# Reading the interface between a nanobody and an UrcA family protein

## A greasy groove beside a charged helix

A binder for this site has to solve two chemical problems at once. Part of the target surface is a groove between helices, lined with aromatic and small nonpolar side chains, which calls for buried, greasy contact. Beside it runs a helical stretch rich in arginine with a glutamate in its midst, where charge has to be answered by charge. The target is an UrcA family protein from Sphingomonas, and the binder is a nanobody. Structures and outcomes alike are computed by a prediction model, and no experiment has tested them.

Target sequence: MLAAIVAAQFTIAVSAPAPGNLSEALYAASVDASGSRLCDRRTGARYAALFNRRYGARIRALTRYHESRYGPDPDFIITTSCRITLAPARELDRNHSRAMDRFDDTLRALERRFGPTDDIR

Starting nanobody: QVQLQESGGGLVQPGGSLRLSCAASGSISSDNKMGWYRQTPGNQRELVATIYTDGVAYYADSLKGRFTISRENAENTVYLQMNSLKPEDTAIYYCKYLDTSWWPAPPRYWGQGTQVTVSS

Structure prediction before any mutation:
């Protein structure tokens, strides 16, 4: 919305306040998709690699853009502990796929609100 | 996993210059952000400047133009060149390291600080 405001025709000041901590919001949203809740280190590492391959560059781009406008986000406390699961591998993969879809929706929303506007996209 | 060693602080007269160094050692990521923060008694740490491994830097607005951050990636060392020093620049200067190569919850590390005193 800020790019639209620069065109003067939009006159309404878009919400100026940065989120309290974009990095913390991204962390909280990524916990399931990144495998951070799994004590199974092999499966957790596999999910983390898939997550970073798909979203890592977009997360870095968003956080660097936000930082260029508002300065670095404050530090936050990481509170997630892992949990042991007895679920079969196929069920874990289905749950992970759903978690990735939920994160995708969240990341797109954050990019729309706090990222650069790109009409070509 | 990452250790930070600051150096270069000290006593200097107003108008003088100092160059701070911070060397990072240990498990250093290929993409990281290093920077300088400062703190006066009774106050929160405030941002001075940060720099990514690709050289993109950010400066607090109040310090822009007097301070320059740079880094030497081969040595994992960041520098803060402080010119035209004023008494209000007197503070403990802390180095910070943030791994930016991996998500989520990148590790954050702080140095022990180096004192800068600007006084006649």
């Amino acid at each position: 919305m800020l790019a639209a405001i620069v065109a003067a025709q939009f006159t309404i000041a878009v919400s100026a306040p940065a989120p309290g901590n974009l990095s913390e919001a991204l962390y909280a949203a990524s916990v399931d998709a990144s495998g951070s809740r799994l004590c199974d280190r092999r499966t957790g590492a596999r999910y983390a690699a898939l997550f970073n391959r798909r979203y890592g560059a977009r997360i870095r781009a968003l956080t660097r853009y936000h930082e260029s406008r508002y300065g670095p986000d404050p530090d936050f406390i990481i509170t997630t502990s892992c949990r042991i699961t007895l679920a079969p591998a196929r069920e874990l993969d289905r749950n992970h796929s759903r978690a990735m879809d939920r994160f995708d929706d969240t990341l797109r929303a954050l990019e729309r609100r706090f990222g650069p506007t790109d009409d070509i996209r | 996993q990452v250790q930070l060693q600051e150096s270069g602080g000290g006593l200097v007269q107003p108008g003088g210059s100092l160059r701070l160094s911070c060397a990072a050692s240990g498990s250093i990521s290929s993409d990281n952000k290093m920077g300088w923060y400062r703190q006066t008694p009774g106050n929160q740490r405030e941002l001075v400047a940060t720099i990514y491994t690709d050289g993109v830097a950010y400066y607090a607005d109040s310090l822009k133009g007097r301070f320059t951050i740079s880094r030497e990636n081969a040595e994992n060392t960041v520098y803060l060149q402080m010119n035209s020093l004023k008494p209000e620049d007197t503070a403990i200067y802390y180095c910070k390291y943030l791994d930016t190569s991996w998500w989520p919850a990148p590790p954050r590390y702080w140095g022990q600080g180096t004192q800068v005193t600007v006084s006649s």

Residues are numbered sequentially along each chain, not by an antibody scheme. In the starting model, the binder's CDR3 supplies the greasy contact: W103 packs on the target's S23, L26, Y27, F51 and I59, W102 lies against A48, A49 and N52, and P104 touches Y27 and S34. CDR1 and CDR2 handle the charges. Binder K33 forms a salt bridge with target E67, D54 forms one with R64, and Y52 packs on both of those target residues. Y58 rests on the loop at G71 and P72. At the edge, binder K96 and R108 both pair with target D75.

Each mutant below is built on the reference, the best design so far, and replaces it only if it is predicted to do better.

## The E67 corner and the alanine groove

The first mutant is K33->H + T50->G, in CDR1 and CDR2. It is predicted to be a large regression from the reference. In the reference, K33 pairs with target E67, while T50 makes only slight contact with E67 and P72. The model finds no reliable placement for the mutant, so its new contacts can't be read. A plausible reason is charge: histidine is mostly neutral near physiological pH and answers a glutamate less dependably than lysine does.

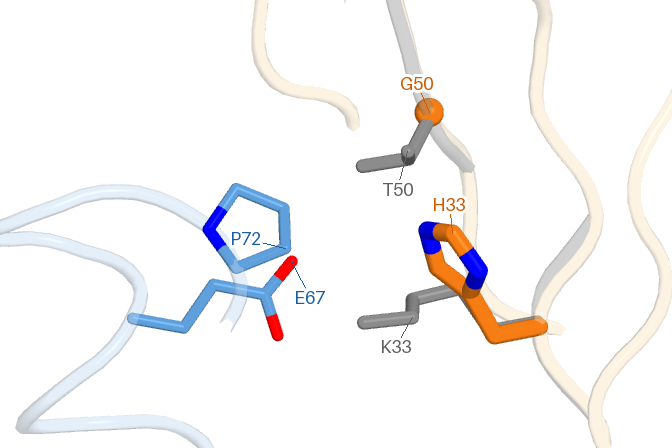
Close-up of K33->H + T50->G laid onto the earlier design's pose, with the old side chains in gray, the new ones in orange and target residues E67 and P72 in blue. These views use one predicted model apiece and draw its polar contacts as dashes; the description keeps to bonds found in a majority of the models.

With W102->T + P104->F in place, the binder is expected to underperform the reference by a wide margin. Both residues sit in CDR3, W102 against A48, A49 and N52 of the target and P104 against Y27 and S34. Again the model settles on no dependable pose. Threonine is far smaller than tryptophan and probably can't cover the same nonpolar surface, though the share owed to the phenylalanine is unknown.

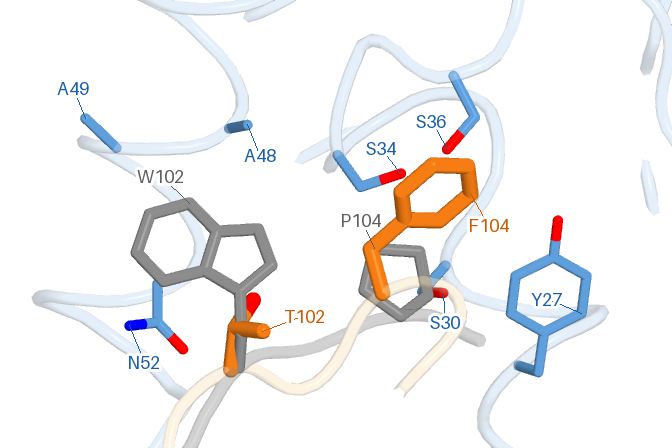
Close-up of W102->T + P104->F with target residues Y27, S30, S34, S36, A48, A49 and N52.

The next mutant carries T50->R + A105->M, and the model ranks it far below the reference. T50 grazes target E67 and P72; A105, in CDR3, has no lasting contact with the target. The mutant's pose is too uncertain to interpret. An arginine near E67 might look attractive on charge alone, so the likelier difficulty at position 50 is size, but the methionine can't be ruled out as the cause.

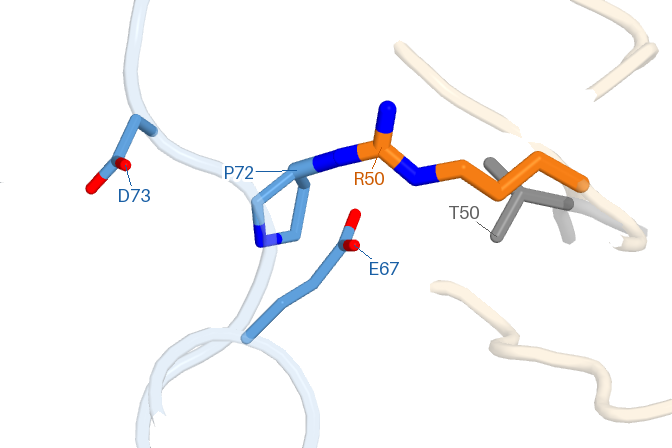
Close-up of T50->R with target residues E67, P72 and D73.

## The CDR2 face and its arginines

Y52->W + K96->L, in CDR2 and CDR3, is a predicted improvement on the reference. Y52 already packs on target R64 and E67 and hydrogen-bonds to E67. Tryptophan keeps all of that and adds T63, in keeping with its larger aromatic surface. Leucine at 96 gives up the salt bridge to D75 and finds no steady partner. Elsewhere, binder D31 now packs on and pairs with target R60, and T50 gains a hydrogen bond to E67, while P104 loses S34 and R108 loses its hydrogen bond to the backbone of F76. Which swap deserves the credit is not separable. Both carry forward into the new reference.

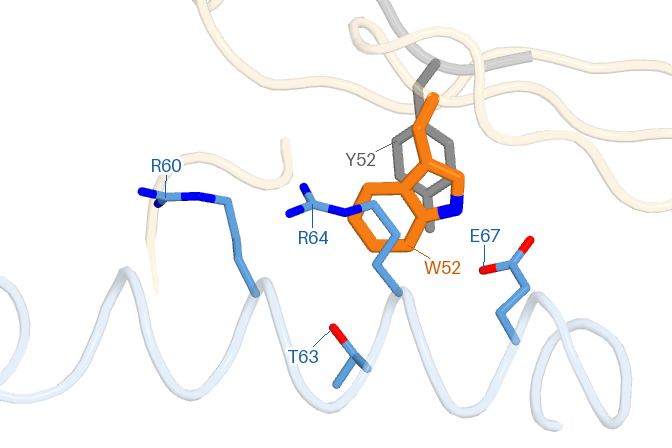
Close-up of Y52->W with target residues R60, T63, R64 and E67.

With D31->Q + W102->Q in place, the binder is predicted to fall well short of the reference. Q31 in CDR1 still packs on target R60 but has no charge to pair with it. Q102 in CDR3 keeps only a slight touch on N52 and leaves A48 and A49 uncovered. W103 also loses Y27, while W52 gains packing on R60, T100 gains a backbone hydrogen bond to R60, and P104 regains S34. Both swaps put a neutral polar side chain where the reference has a better chemical match, so either could be responsible.

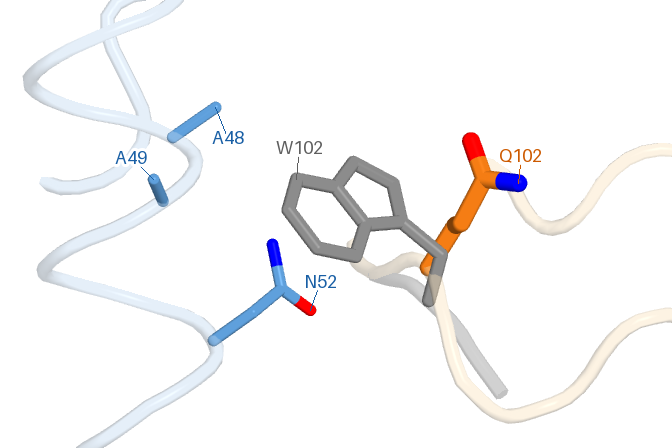
Close-up of W102->Q with target residues A48, A49 and N52.

## The G71 loop and the alanine groove

The next mutant, Y58->F + W102->F, is computed to trail the reference by a large margin. In the reference, Y58 in CDR2 packs on target S68, Y70, G71 and P72. Phenylalanine keeps all but S68, and F102 in CDR3 keeps A48 and N52 but loses A49; W52 also drops T63. Phenylalanine lacks tyrosine's hydroxyl and is smaller than tryptophan, which may matter at both places. Even so, the lost contacts look modest beside the size of the predicted drop.

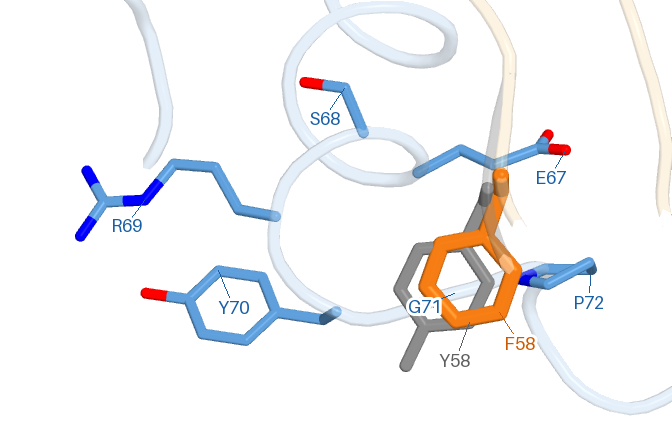
Close-up of Y58->F with target residues E67, S68, R69, Y70, G71 and P72.

Y58->R + S101->R is a predicted regression from the reference, and a large one. Y58 covers the target's S68-to-P72 stretch, and S101 in CDR3 lightly touches N52 and R60. The model offers no trustworthy pose for the mutant. A second arginine close to target R60 would bring like charges together, while arginine at 58 replaces an aromatic ring with a flexible charged chain; either could hurt.

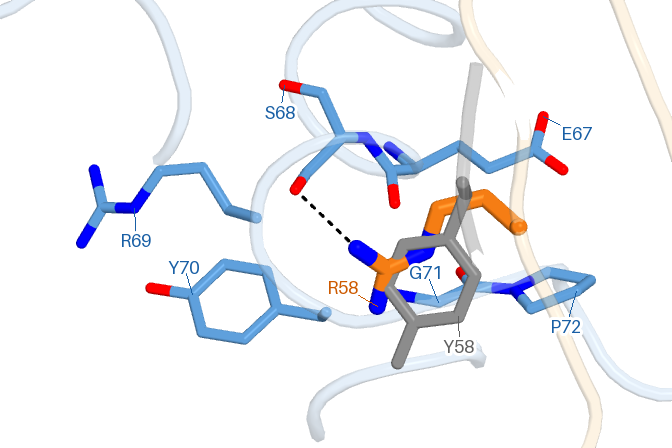
Close-up of Y58->R with target residues E67, S68, R69, Y70, G71 and P72.

With Y58->A + W102->L in place, the binder is expected to do far worse than the reference. These are the same two packing positions, one on the G71 loop and one against A48, A49 and N52. No firm pose emerges, so the contacts can't be compared. Both swaps remove an aromatic ring and shrink the side chain, which probably leaves target surface uncovered.

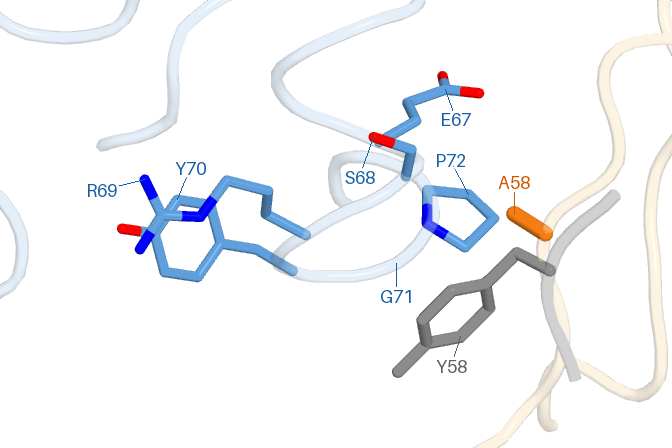
Close-up of Y58->A with target residues E67, S68, R69, Y70, G71 and P72.

## R60 and the rim of CDR3

The next mutant carries D31->F + W52->L and is predicted to perform far below the reference. D31 packs on and pairs with target R60, and W52 packs on T63, R64 and E67 with a hydrogen bond to E67. The pose cannot be resolved with confidence. Phenylalanine has no negative charge for R60, and leucine has neither an aromatic ring nor a side-chain hydrogen-bonding group, so both swaps discard chemistry the reference uses.

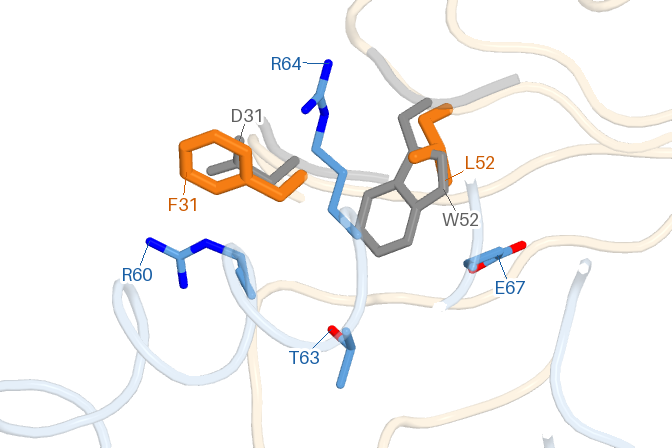
Close-up of D31->F + W52->L with target residues R60, T63, R64 and E67.

T50->G + S101->F is another large predicted regression from the reference. T50 now hydrogen-bonds to target E67, and S101 lies near N52 and R60 with only light contact. The model can't place this mutant reliably. Glycine has no side chain to offer E67, which may be part of the loss; what the phenylalanine does is unclear.

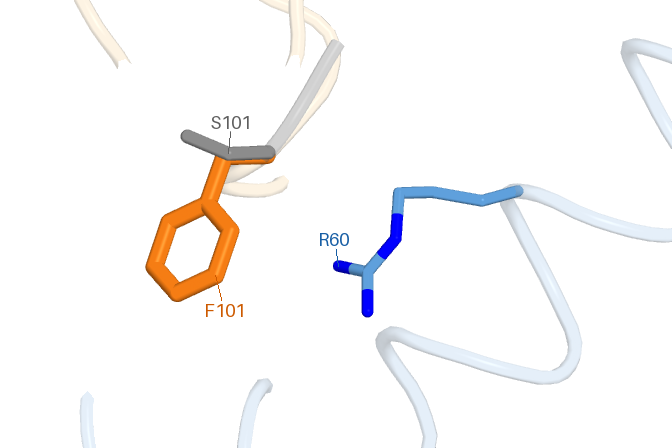
Close-up of S101->F with target residue R60.

With T100->L + P107->F in place, the binder is predicted to underperform the reference badly. Both sit in CDR3. T100 barely reaches target R60, whereas L100 packs on R60 and T63; position 107 has no steady target contact before or after. D31 gains a salt bridge with R64 and P104 regains S34, but T50 loses its hydrogen bond to E67, W52 loses T63, and D54 no longer packs on R64. The extra leucine contact may come at the expense of its neighbors, though the phenylalanine could also contribute.

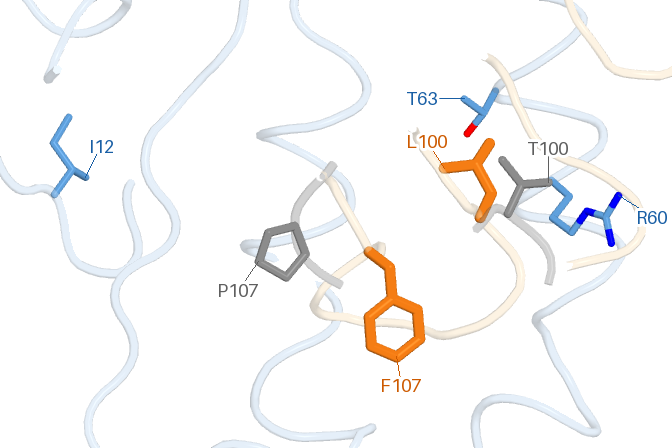
Close-up of T100->L + P107->F with target residues I12, R60 and T63.

## CDR2 again, and the far end of CDR3

The next mutant, T50->A + Y58->W, is modelled as much weaker than the reference. Alanine at 50 loses the hydrogen bond to target E67, as expected of a side chain with no polar group. Tryptophan at 58 still packs on S68, Y70, G71 and P72, so its contact list offers no explanation. That makes the T50 swap a reasonable suspect, but not a proven one.

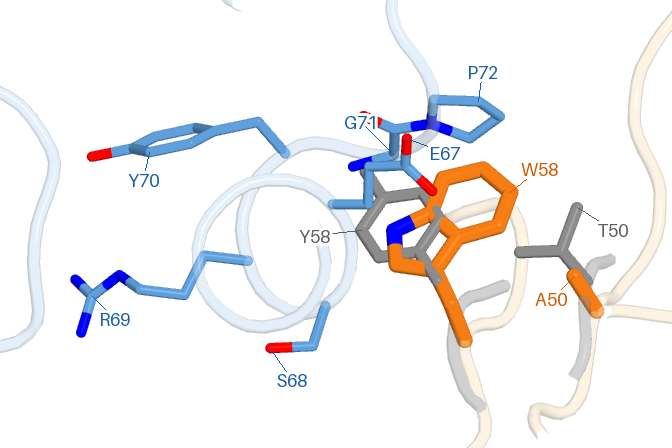
Close-up of T50->A + Y58->W with target residues E67, S68, R69, Y70, G71 and P72.

S101->A + P107->L is predicted to fall far behind the reference. A101 keeps a faint touch on target N52 but not on R60, and position 107 still meets nothing steadily. The wider changes are mixed: D31 gains a salt bridge with R64, while K33 stops packing on E67, W52 loses T63 and D54 stops packing on R64. Neither swap explains these shifts directly, and the contacts leave the cause open.

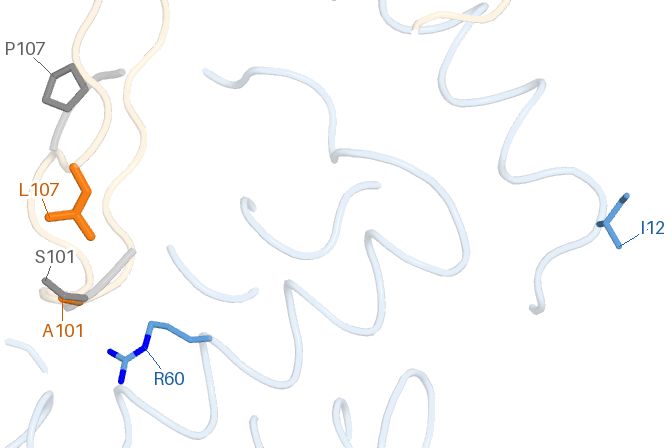
Close-up of S101->A + P107->L with target residues I12 and R60.

With W52->F + R108->H in place, the binder is expected to underperform the reference by a large margin. F52 still packs on target R64 and E67 but loses T63 and the hydrogen bond to E67, consistent with a smaller ring that has no polar group. H108, at the end of CDR3, no longer holds the salt bridge to D75. D54 and V56 both stop packing on R64, while P104 regains S34. The two swaps can't be told apart here.

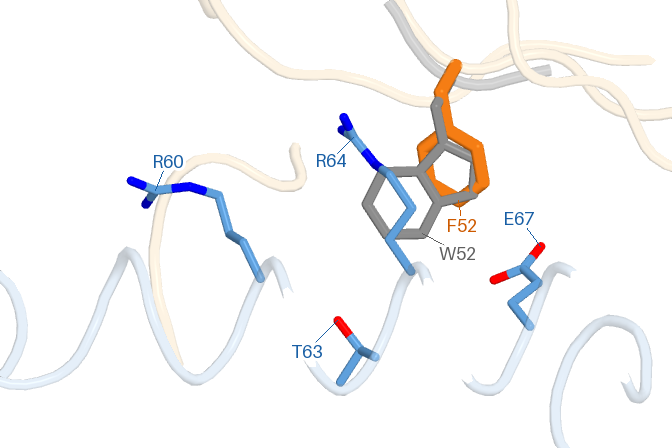
Close-up of W52->F with target residues R60, T63, R64 and E67.

## Charge near R60, D75 and the G71 loop

The next mutant carries D31->E + R108->D, and the model favors it over the reference. E31 in CDR1 keeps both the packing and the salt bridge with target R60, as its matching negative charge would suggest. D108 gives up the salt bridge to D75 and has no steady contact. Nothing in these contacts explains why the mutant should be better, rather than merely as good, and the swaps aren't separated. Both carry forward, so this becomes the reference.

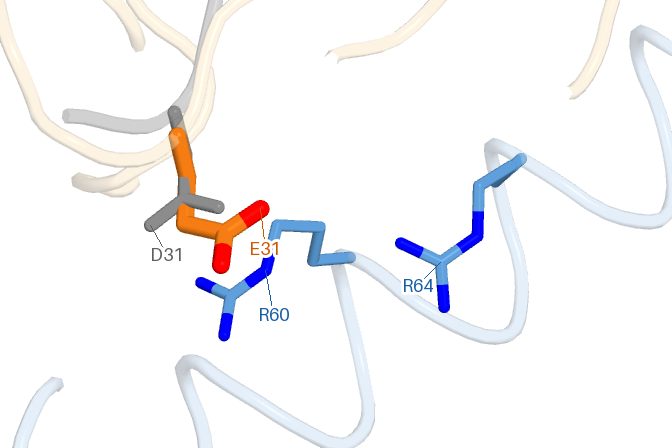
Close-up of D31->E with target residues R60 and R64.

Y58->E + S101->E is a predicted regression from the reference, again by a wide margin. Y58 packs on target S68, Y70, G71 and P72, and S101 sits lightly by N52 and R60. The mutant has no dependable pose. Glutamate at 101 might seem suited to R60, so the more natural suspect is position 58, where a charged chain replaces an aromatic ring. The pairing leaves that unproven.

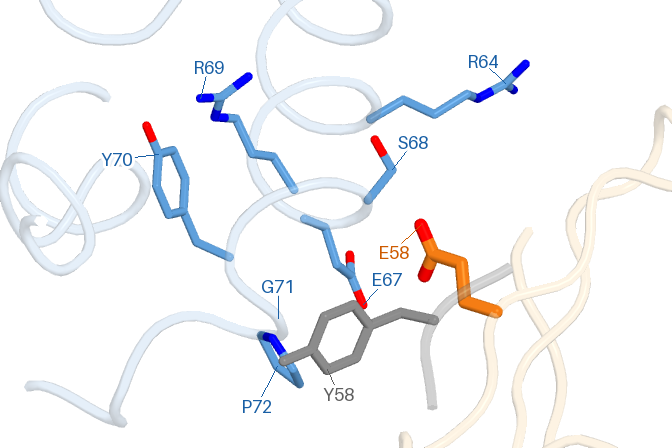
Close-up of Y58->E with target residues R64, E67, S68, R69, Y70, G71 and P72.

The overall best is therefore the starting nanobody with D31->E + Y52->W + K96->L + R108->D, predicted to be far better than the start.

Final design: QVQLQESGGGLVQPGGSLRLSCAASGSISSENKMGWYRQTPGNQRELVATIWTDGVAYYADSLKGRFTISRENAENTVYLQMNSLKPEDTAIYYCLYLDTSWWPAPPDYWGQGTQVTVSS

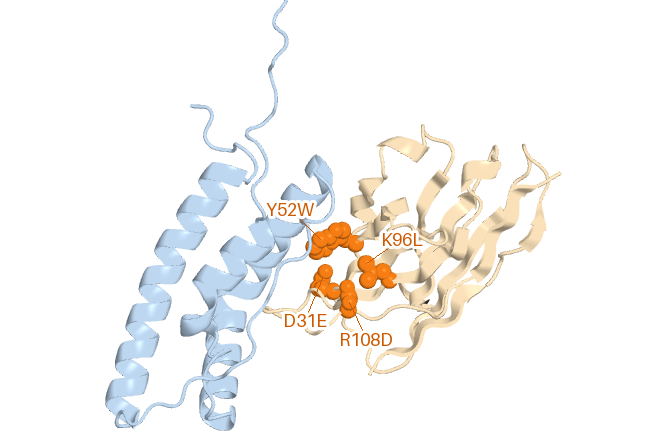
The whole final complex, with the target in pale blue, the binder in pale orange and the side chains that differ from the start as orange spheres.

## What this target wants from a binder

The predictions favor large aromatics over the target's nonpolar surface. W103 fills the groove around L26, Y27, F51 and I59, and was never varied, so its importance is inferred from contacts alone. W102 covers A48, A49 and N52; threonine, glutamine, phenylalanine and leucine there all appear in losing mutants, each alongside another swap. Y58 suits the S68-to-P72 stretch, and every replacement tried, even tryptophan, comes with a large predicted loss.

Along the charged helix, the predictions favor matched charge. Position 31 wants an acid facing R60: aspartate and glutamate both keep the salt bridge, while glutamine and phenylalanine appear in losing mutants. D54 pairs with R64 and K33 with E67, and both are best kept. At 52, tryptophan is the favored side chain, spanning T63, R64 and E67, with leucine and phenylalanine poorer in the combinations tried. T50 looks best left as a small polar residue near E67, since glycine, alanine and arginine all accompany losses.

Pairing with D75 seems dispensable: both improvements give up a salt bridge to it. S101 tolerates no swap tried, but its light contacts don't say why. The main things to avoid are shrinking the aromatics, neutralizing the acid at 31, and assuming that a new contact at the rim will pay for those it disturbs. Because the swaps came in pairs, these are preferences to test one at a time, not settled rules.